# Designing a minibinder against a Nocardia protein

The target is a carboxypeptidase regulatory-like domain-containing protein from Nocardia.

Target sequence: MRRLIGMSVLGVGLLAIAQGAGVAGADPAPAGQGTLRVQAQMTGAEPYAVAGAQIGITTCAAGPMLTTLTTGPDGTAATNLPPGCYQAQFTSASGCEPKSSTSVKVDVVPAATQTADFKVSCA

Starting minibinder sequence: GLNVSLEEFLEHLREEMTPAQFEFYLRLMRQRGGEEAMRRYMEEYQNMPESRRRLEEFLRRHRQ

The two are predicted to dock like this:
Amino acid sequence: MRRLIGMSVLGVGLLAIAQGAGVAGADPAPAGQGTLRVQAQMTGAEPYAVAGAQIGITTCAAGPMLTTLTTGPDGTAATNLPPGCYQAQFTSASGCEPKSSTSVKVDVVPAATQTADFKVSCA
Amino acid sequence: GLNVSLEEFLEHLREEMTPAQFEFYLRLMRQRGGEEAMRRYMEEYQNMPESRRRLEEFLRRHRQ
């Protein structure tokens, strides 16, 4: 039971809560960590948010994904990570194709938020 | 493939990551099944061309 954090009230009004899942920046990063935020938006004059985009995170040393983020209704997601170099990799969004680089290097620093932006075109 | 033990693989990762990143990796693997999760990660790692190249270079240095 991750309280959820909070999770007791799932499905109803969704104060759901868990904590840290799907909602950007619910709690401050643990001491010594920073925040990696991802954002997916449609291309064009009005960059509408893209929910449901899957973004994988690796270190800059490559390798399989350590974790995967899924953007929420505002087109964003975030996770706390130890300081260091990471790659954020856009892997999929239903009905969309990438229109920017699918891999973005992000240097996470303590107590700060760094954002990787992805542009897509959706049907 | 490379016939790599888990111990050799973890030492490679320790060189490739900062200490904090390596501790984070270990915590994730513990949450995902421990040694079994680490072996799955190792198998996937070896199937990725750049990762395999980095591992091959490590093994060449370590096994001389």

Every structure and outcome here is a model's prediction, not an experimental result.

## 1. M17E + Y25F + E57R

The predicted effect of M17E + Y25F + E57R on affinity is beneficial. In a binder loop, E17 keeps methionine's packing against target T59 and adds a hydrogen bond, as a carboxylate can with a threonine hydroxyl. On helix 2, F25 rests against target L66, which tyrosine only grazes. Position 57, on helix 4, has no stable contact either way.

Binder T18 and Y45 also gain hydrogen bonds to the target backbone at P83 and A61, and binder Q21 gains packing on target G84, while binder R54 loses its packing on target A61. Credit cannot be divided here, and all three replacements enter the baseline, the best design so far.

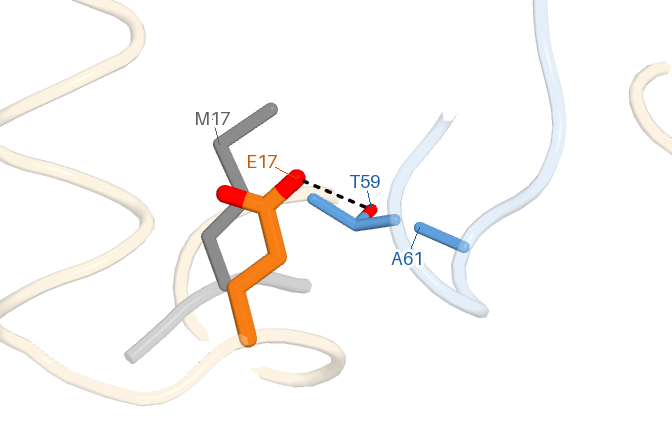
M17E beside target T59 and A61, with the old side chain gray, the new one orange and target residues blue. Here and below, any dashes link polar atoms that lie close in one sampled model; the text goes by what most predictions agree on, which may be fewer bonds.

## 2. L28Q + M48N + R54E

Here's the takeaway for L28Q + M48N + R54E: predicted binding deteriorates sharply. On binder helix 2, Q28 only brushes target L66, where leucine packs. Loop residue N48 gives up methionine's contact with target G63 and P64, and E54 on helix 4 loses arginine's hydrogen bond to the target C60 backbone. Binder T18 loses its bond too. Any of these losses could matter, and the baseline stays.

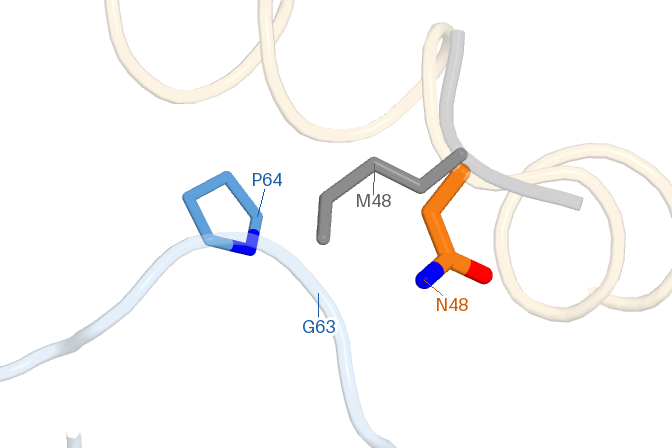
M48N beside target G63 and P64.

## 3. E16K

The prediction for E16K is a strongly unfavorable effect on binding. Glutamate and lysine both lie against target A61 from binder helix 1, so the contacts do not explain the result. Charge reversal may disturb the local electrostatics. The baseline keeps E16.

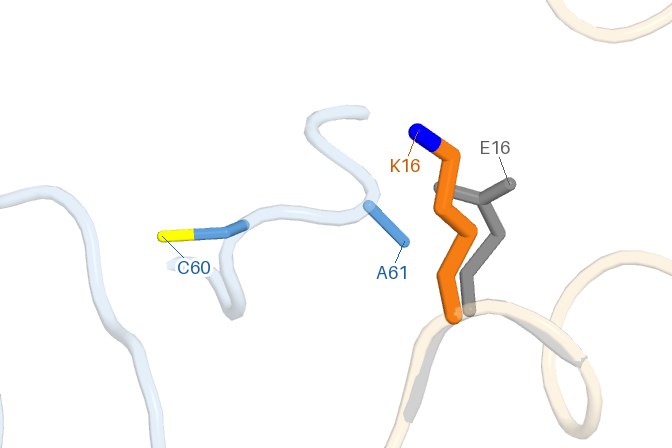
E16K near target C60 and A61.

## 4. E17N + F24R + E44V

Engineered into the baseline, E17N + F24R + E44V is expected to loosen binding greatly. The mutant cannot be placed reliably, so its contacts are unknown. In the baseline, binder E17 bonds to target T59, binder F24 covers target L81 and P82, and binder E44 meets target P64. A charged arginine plausibly suits the nonpolar leucine and proline poorly, but its effect is not isolated. None is kept.

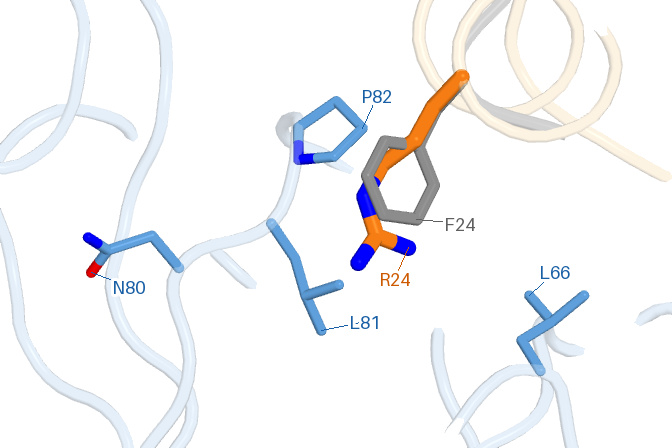
F24R laid onto the baseline pose, with target L66, N80, L81 and P82.

## 5. M48H

Honestly, the M48H mutant looks like a large step backward in predicted binding. Histidine in this binder loop still contacts target G63 and P64, but binder E17 and Y45 lose their hydrogen bonds to target T59 and A61. A rigid, polar ring may fit less easily than flexible methionine and unsettle the wider interface. M48 stays.

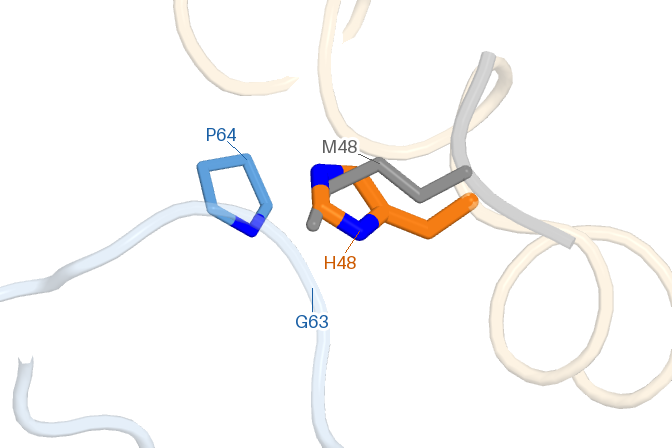
M48H with target G63 and P64.

## 6. Q21E + F24Y + S51A

The computed effect of Q21E + F24Y + S51A on affinity is highly detrimental. On binder helix 2, Q21 bonds to the target C85 backbone and packs against target T59, G84 and Y86, whereas E21 merely skims this patch. Glutamate lacks the amide's hydrogen bond donor, which may be the difficulty.

Binder Y24 retains contact with target L81 and P82, but A51 on helix 4 loses serine's bond to the target G63 backbone. Binder E16 and E17 also disengage, although binder R54 gains a backbone bond at target A61. No single replacement can be blamed, and all are dropped.

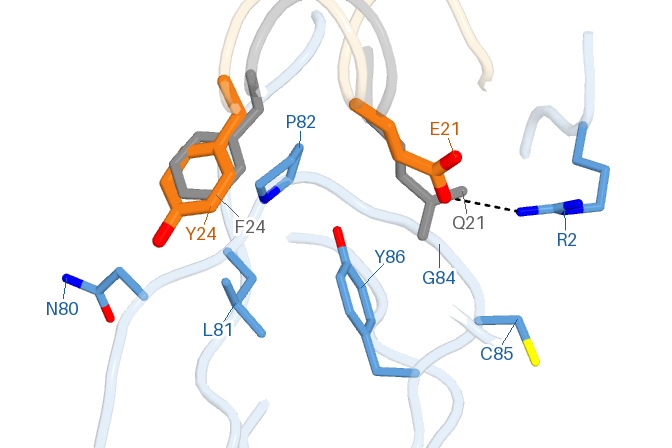
Q21E + F24Y with target residues including L81, P82, G84, C85 and Y86.

## 7. M48N

The takeaway for M48N is that modelled binding deteriorates badly. Asparagine makes no lasting contact where methionine covers target G63 and P64. The pose shifts, binder T18 and Y45 lose their backbone bonds, and binder Q21 leaves target G84. This replacement from mutant 2 is therefore damaging by itself. Together with M48H, it suggests a need for a long, flexible, nonpolar side chain, and M48 remains.

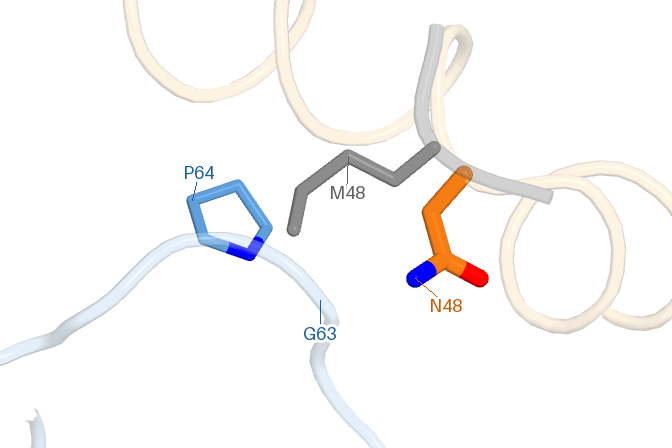
M48N next to target G63 and P64.

## 8. F25Y

For F25Y, the predicted effect on binding is unfavorable. Restoring the starting tyrosine on binder helix 2 reduces packing against target L66 to a glancing touch, perhaps because the hydroxyl is awkward near a nonpolar leucine. This reversal indicates that Y25F contributes to the gain in mutant 1. F25 is retained.

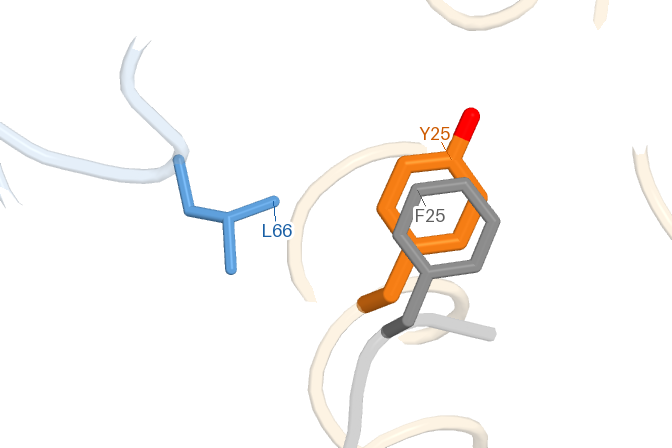
F25Y beside target L66.

## 9. Y45R

Built into the baseline, Y45R is predicted to loosen binding severely. From binder helix 3, tyrosine lies on target G63 and P64 and bonds to the target A61 backbone. With arginine, no trustworthy pose emerges. Arginine can donate hydrogen bonds, but probably cannot replace an aromatic ring against glycine and proline. The baseline keeps Y45.

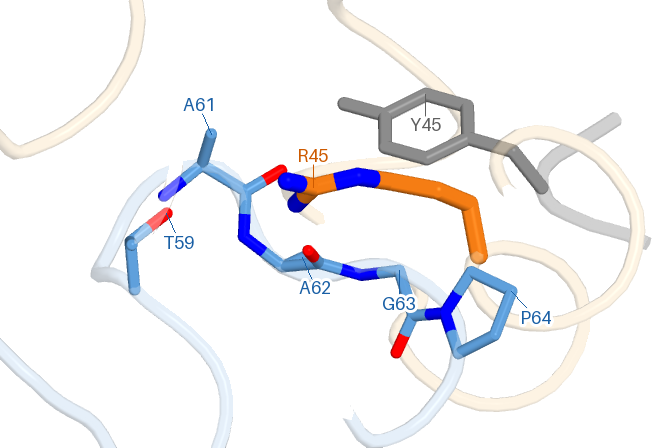
Y45R laid onto the baseline pose, with target T59 and A61 through P64.

## 10. R32M + E44Q + R57E

Frankly, R32M + E44Q + R57E looks like a major setback for expected affinity. On binder helix 2, R32 bonds to the target L66 backbone, while methionine, with no side-chain donor, makes no steady contact. Binder Q44 still meets target P64, and binder position 57 stays unengaged. The lost bond is the visible suspect, though the accompanying charge changes may also count. The baseline is unchanged.

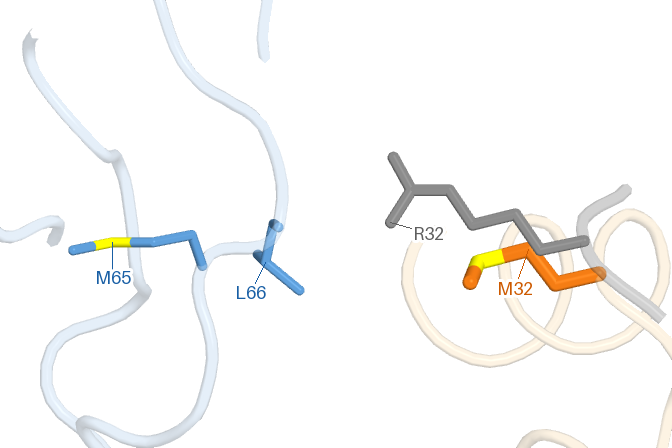
R32M near target M65 and L66.

## 11. L13M + F24I + Y45I

The expected effect of L13M + F24I + Y45I on affinity is severely detrimental. The mutant's placement is uncertain. In the baseline, L13 on binder helix 1 only grazes target A61, while binder F24 and Y45 cover the patches around target P82 and P64. Isoleucine offers neither a flat ring nor a hydroxyl, so the aromatic losses are plausible, unseparated causes. All three replacements are discarded.

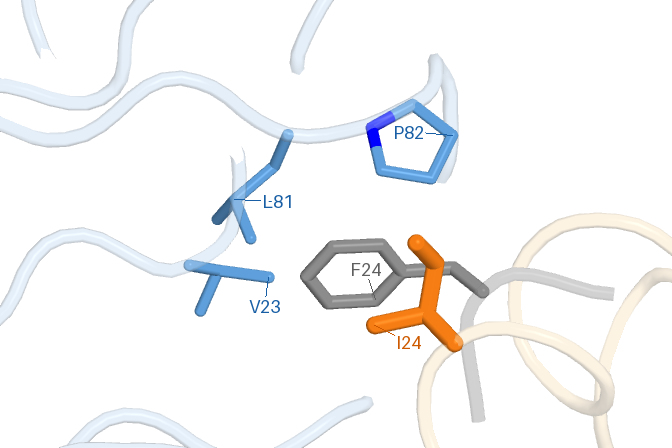
F24I with target V23, L81 and P82.

## 12. R32Y

Here's the takeaway for R32Y: computed binding deteriorates greatly. Arginine's bond to the target L66 backbone disappears, and the binder adopts a different pose, with Y32 bonding to target D107 and packing against target D107 and V109. New contacts need not make a better interface. Arginine's reach and donor groups seem to help hold the baseline pose, and R32 stays.

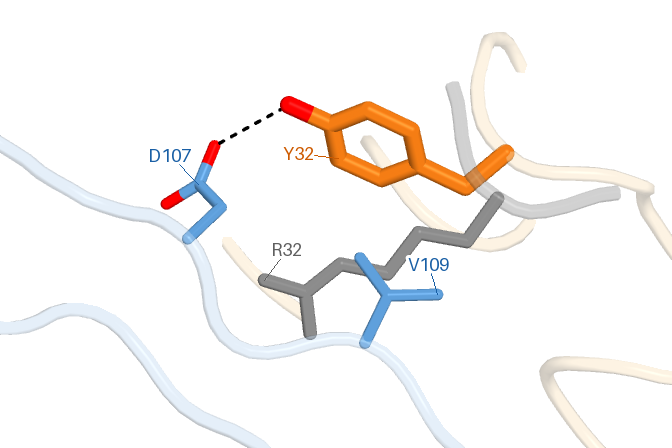
R32Y near target D107 and V109, with the old binder laid onto the new pose.

## 13. F24W

The prediction for F24W is a favorable effect on binding. On binder helix 2, tryptophan keeps phenylalanine's contacts with target L81 and P82 and extends to target T59, L66, T67 and Y86. Its larger ring system appears to cover strand surface that phenylalanine cannot reach. As the only replacement, F24W earns the credit, and it joins the baseline.

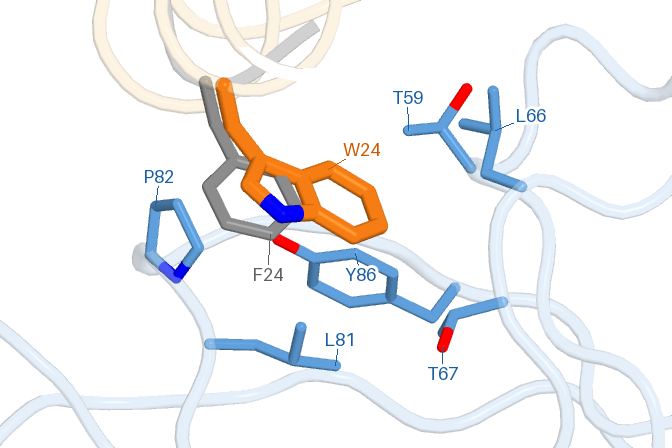
F24W among target T59, L66, T67, L81, P82 and Y86.

## 14. R54H

Engineered into the baseline, R54H roughly preserves predicted binding. On binder helix 4, histidine loses arginine's bond to the target C60 backbone and only brushes target C60, A61 and A62. Binder Y45 meanwhile gains packing on target A61. Either the bond contributes little or the new packing compensates. With no clear gain, the baseline keeps R54.

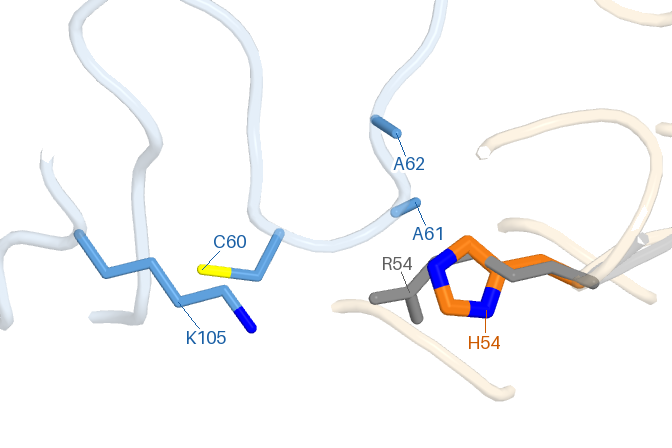
R54H with target C60, A61, A62 and K105.

## 15. E17S

Honestly, the E17S mutant looks like a big step backward in modelled affinity. Glutamate in this binder loop both packs against and bonds to target T59, whereas the serine mutant has no dependable pose. Serine can form hydrogen bonds too, but is probably too short to span the gap, and it lacks the charge. E17 stays.

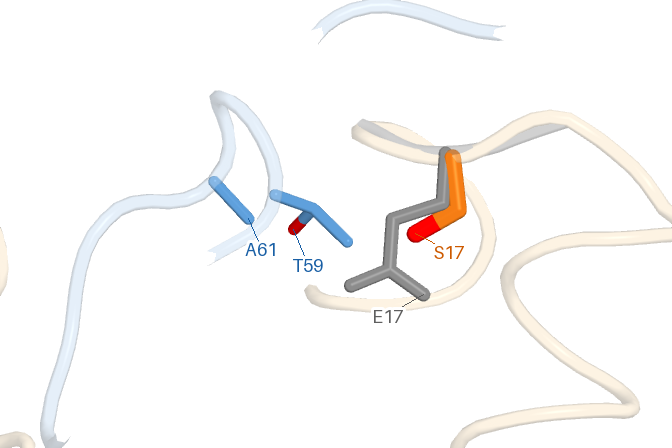
E17S laid onto the baseline pose, with target T59 and A61.

## 16. L13F + F25H + Y41I

The predicted effect of L13F + F25H + Y41I on affinity is strongly detrimental. No reliable pose is found, so we reason from the baseline. Y41, on binder helix 3, bonds to the target P64 backbone and rests on target P64 and L66, and isoleucine's side chain cannot make that bond. Binder H25 would bring polarity to target L66, and F13 might crowd the binder's helices. These causes cannot be separated, and nothing carries forward.

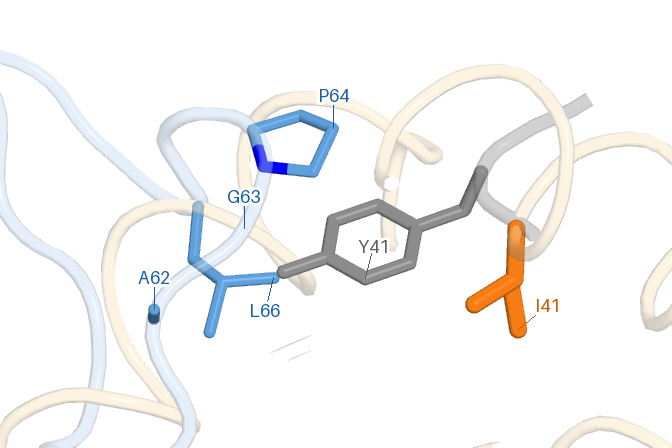
Y41I laid onto the baseline pose, with target A62, G63, P64 and L66.

## 17. L28K

The takeaway for L28K is that predicted binding holds about steady. On binder helix 2, lysine lies against target L66 as leucine does, presumably using its hydrocarbon stem, which is longer than that of the glutamine in mutant 2. Binder R32 gains a bond to the target M65 backbone, with no clear overall benefit. The baseline keeps L28.

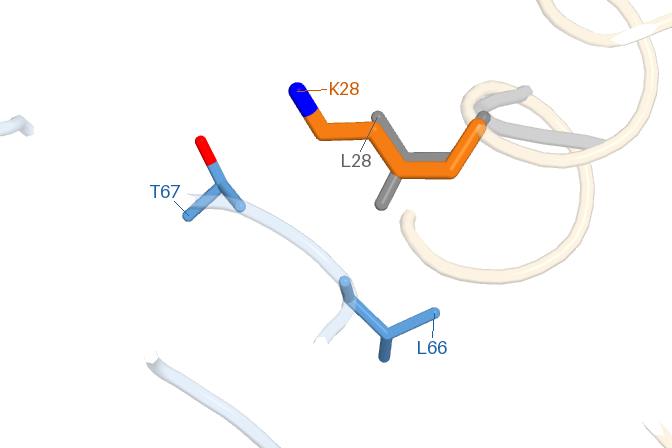
L28K beside target L66 and T67, with the old binder laid onto the new pose.

## What this target wants from a binder

The best design carries M17E + F24W + Y25F + E57R. It is predicted to bind far better than the start, and its interface is modelled with confidence.

Final sequence: GLNVSLEEFLEHLREEETPAQFEWFLRLMRQRGGEEAMRRYMEEYQNMPESRRRLERFLRRHRQ

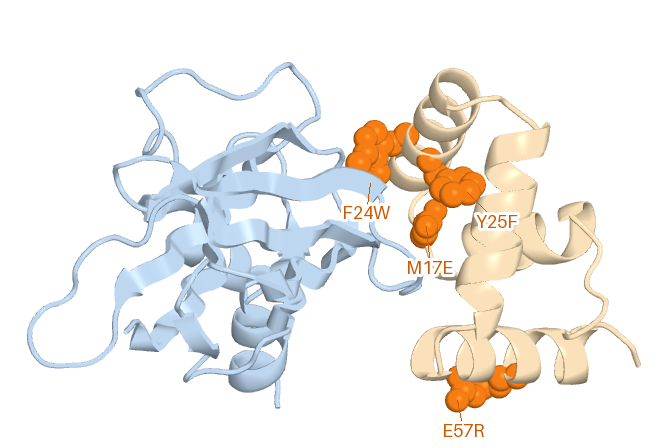
The final complex, with the target pale blue, the binder pale orange and side chains that differ from the start as orange spheres.

The predictions favor broad nonpolar coverage around target L66, L81 and P82, supplied by tryptophan at binder position 24 and phenylalanine at 25. Against the target loop from A61 to P64, they favor tyrosine at binder position 45 and flexible methionine at 48.

Around this packing, they favor polar side chains long enough to reach their partners: binder E17 for target T59, and binder R32 for the target L66 backbone. Binder Q21 and Y41 also bond to the target backbone and seem worth keeping, although neither is tested alone. Binder positions 28 and 54 are more forgiving, accepting lysine and histidine respectively.

In the binder, the predictions argue against reversing the charge at 16, shortening 17 to serine, adding a hydroxyl at 25, placing tyrosine at 32, exchanging the ring at 45 for arginine, or putting histidine or asparagine at 48.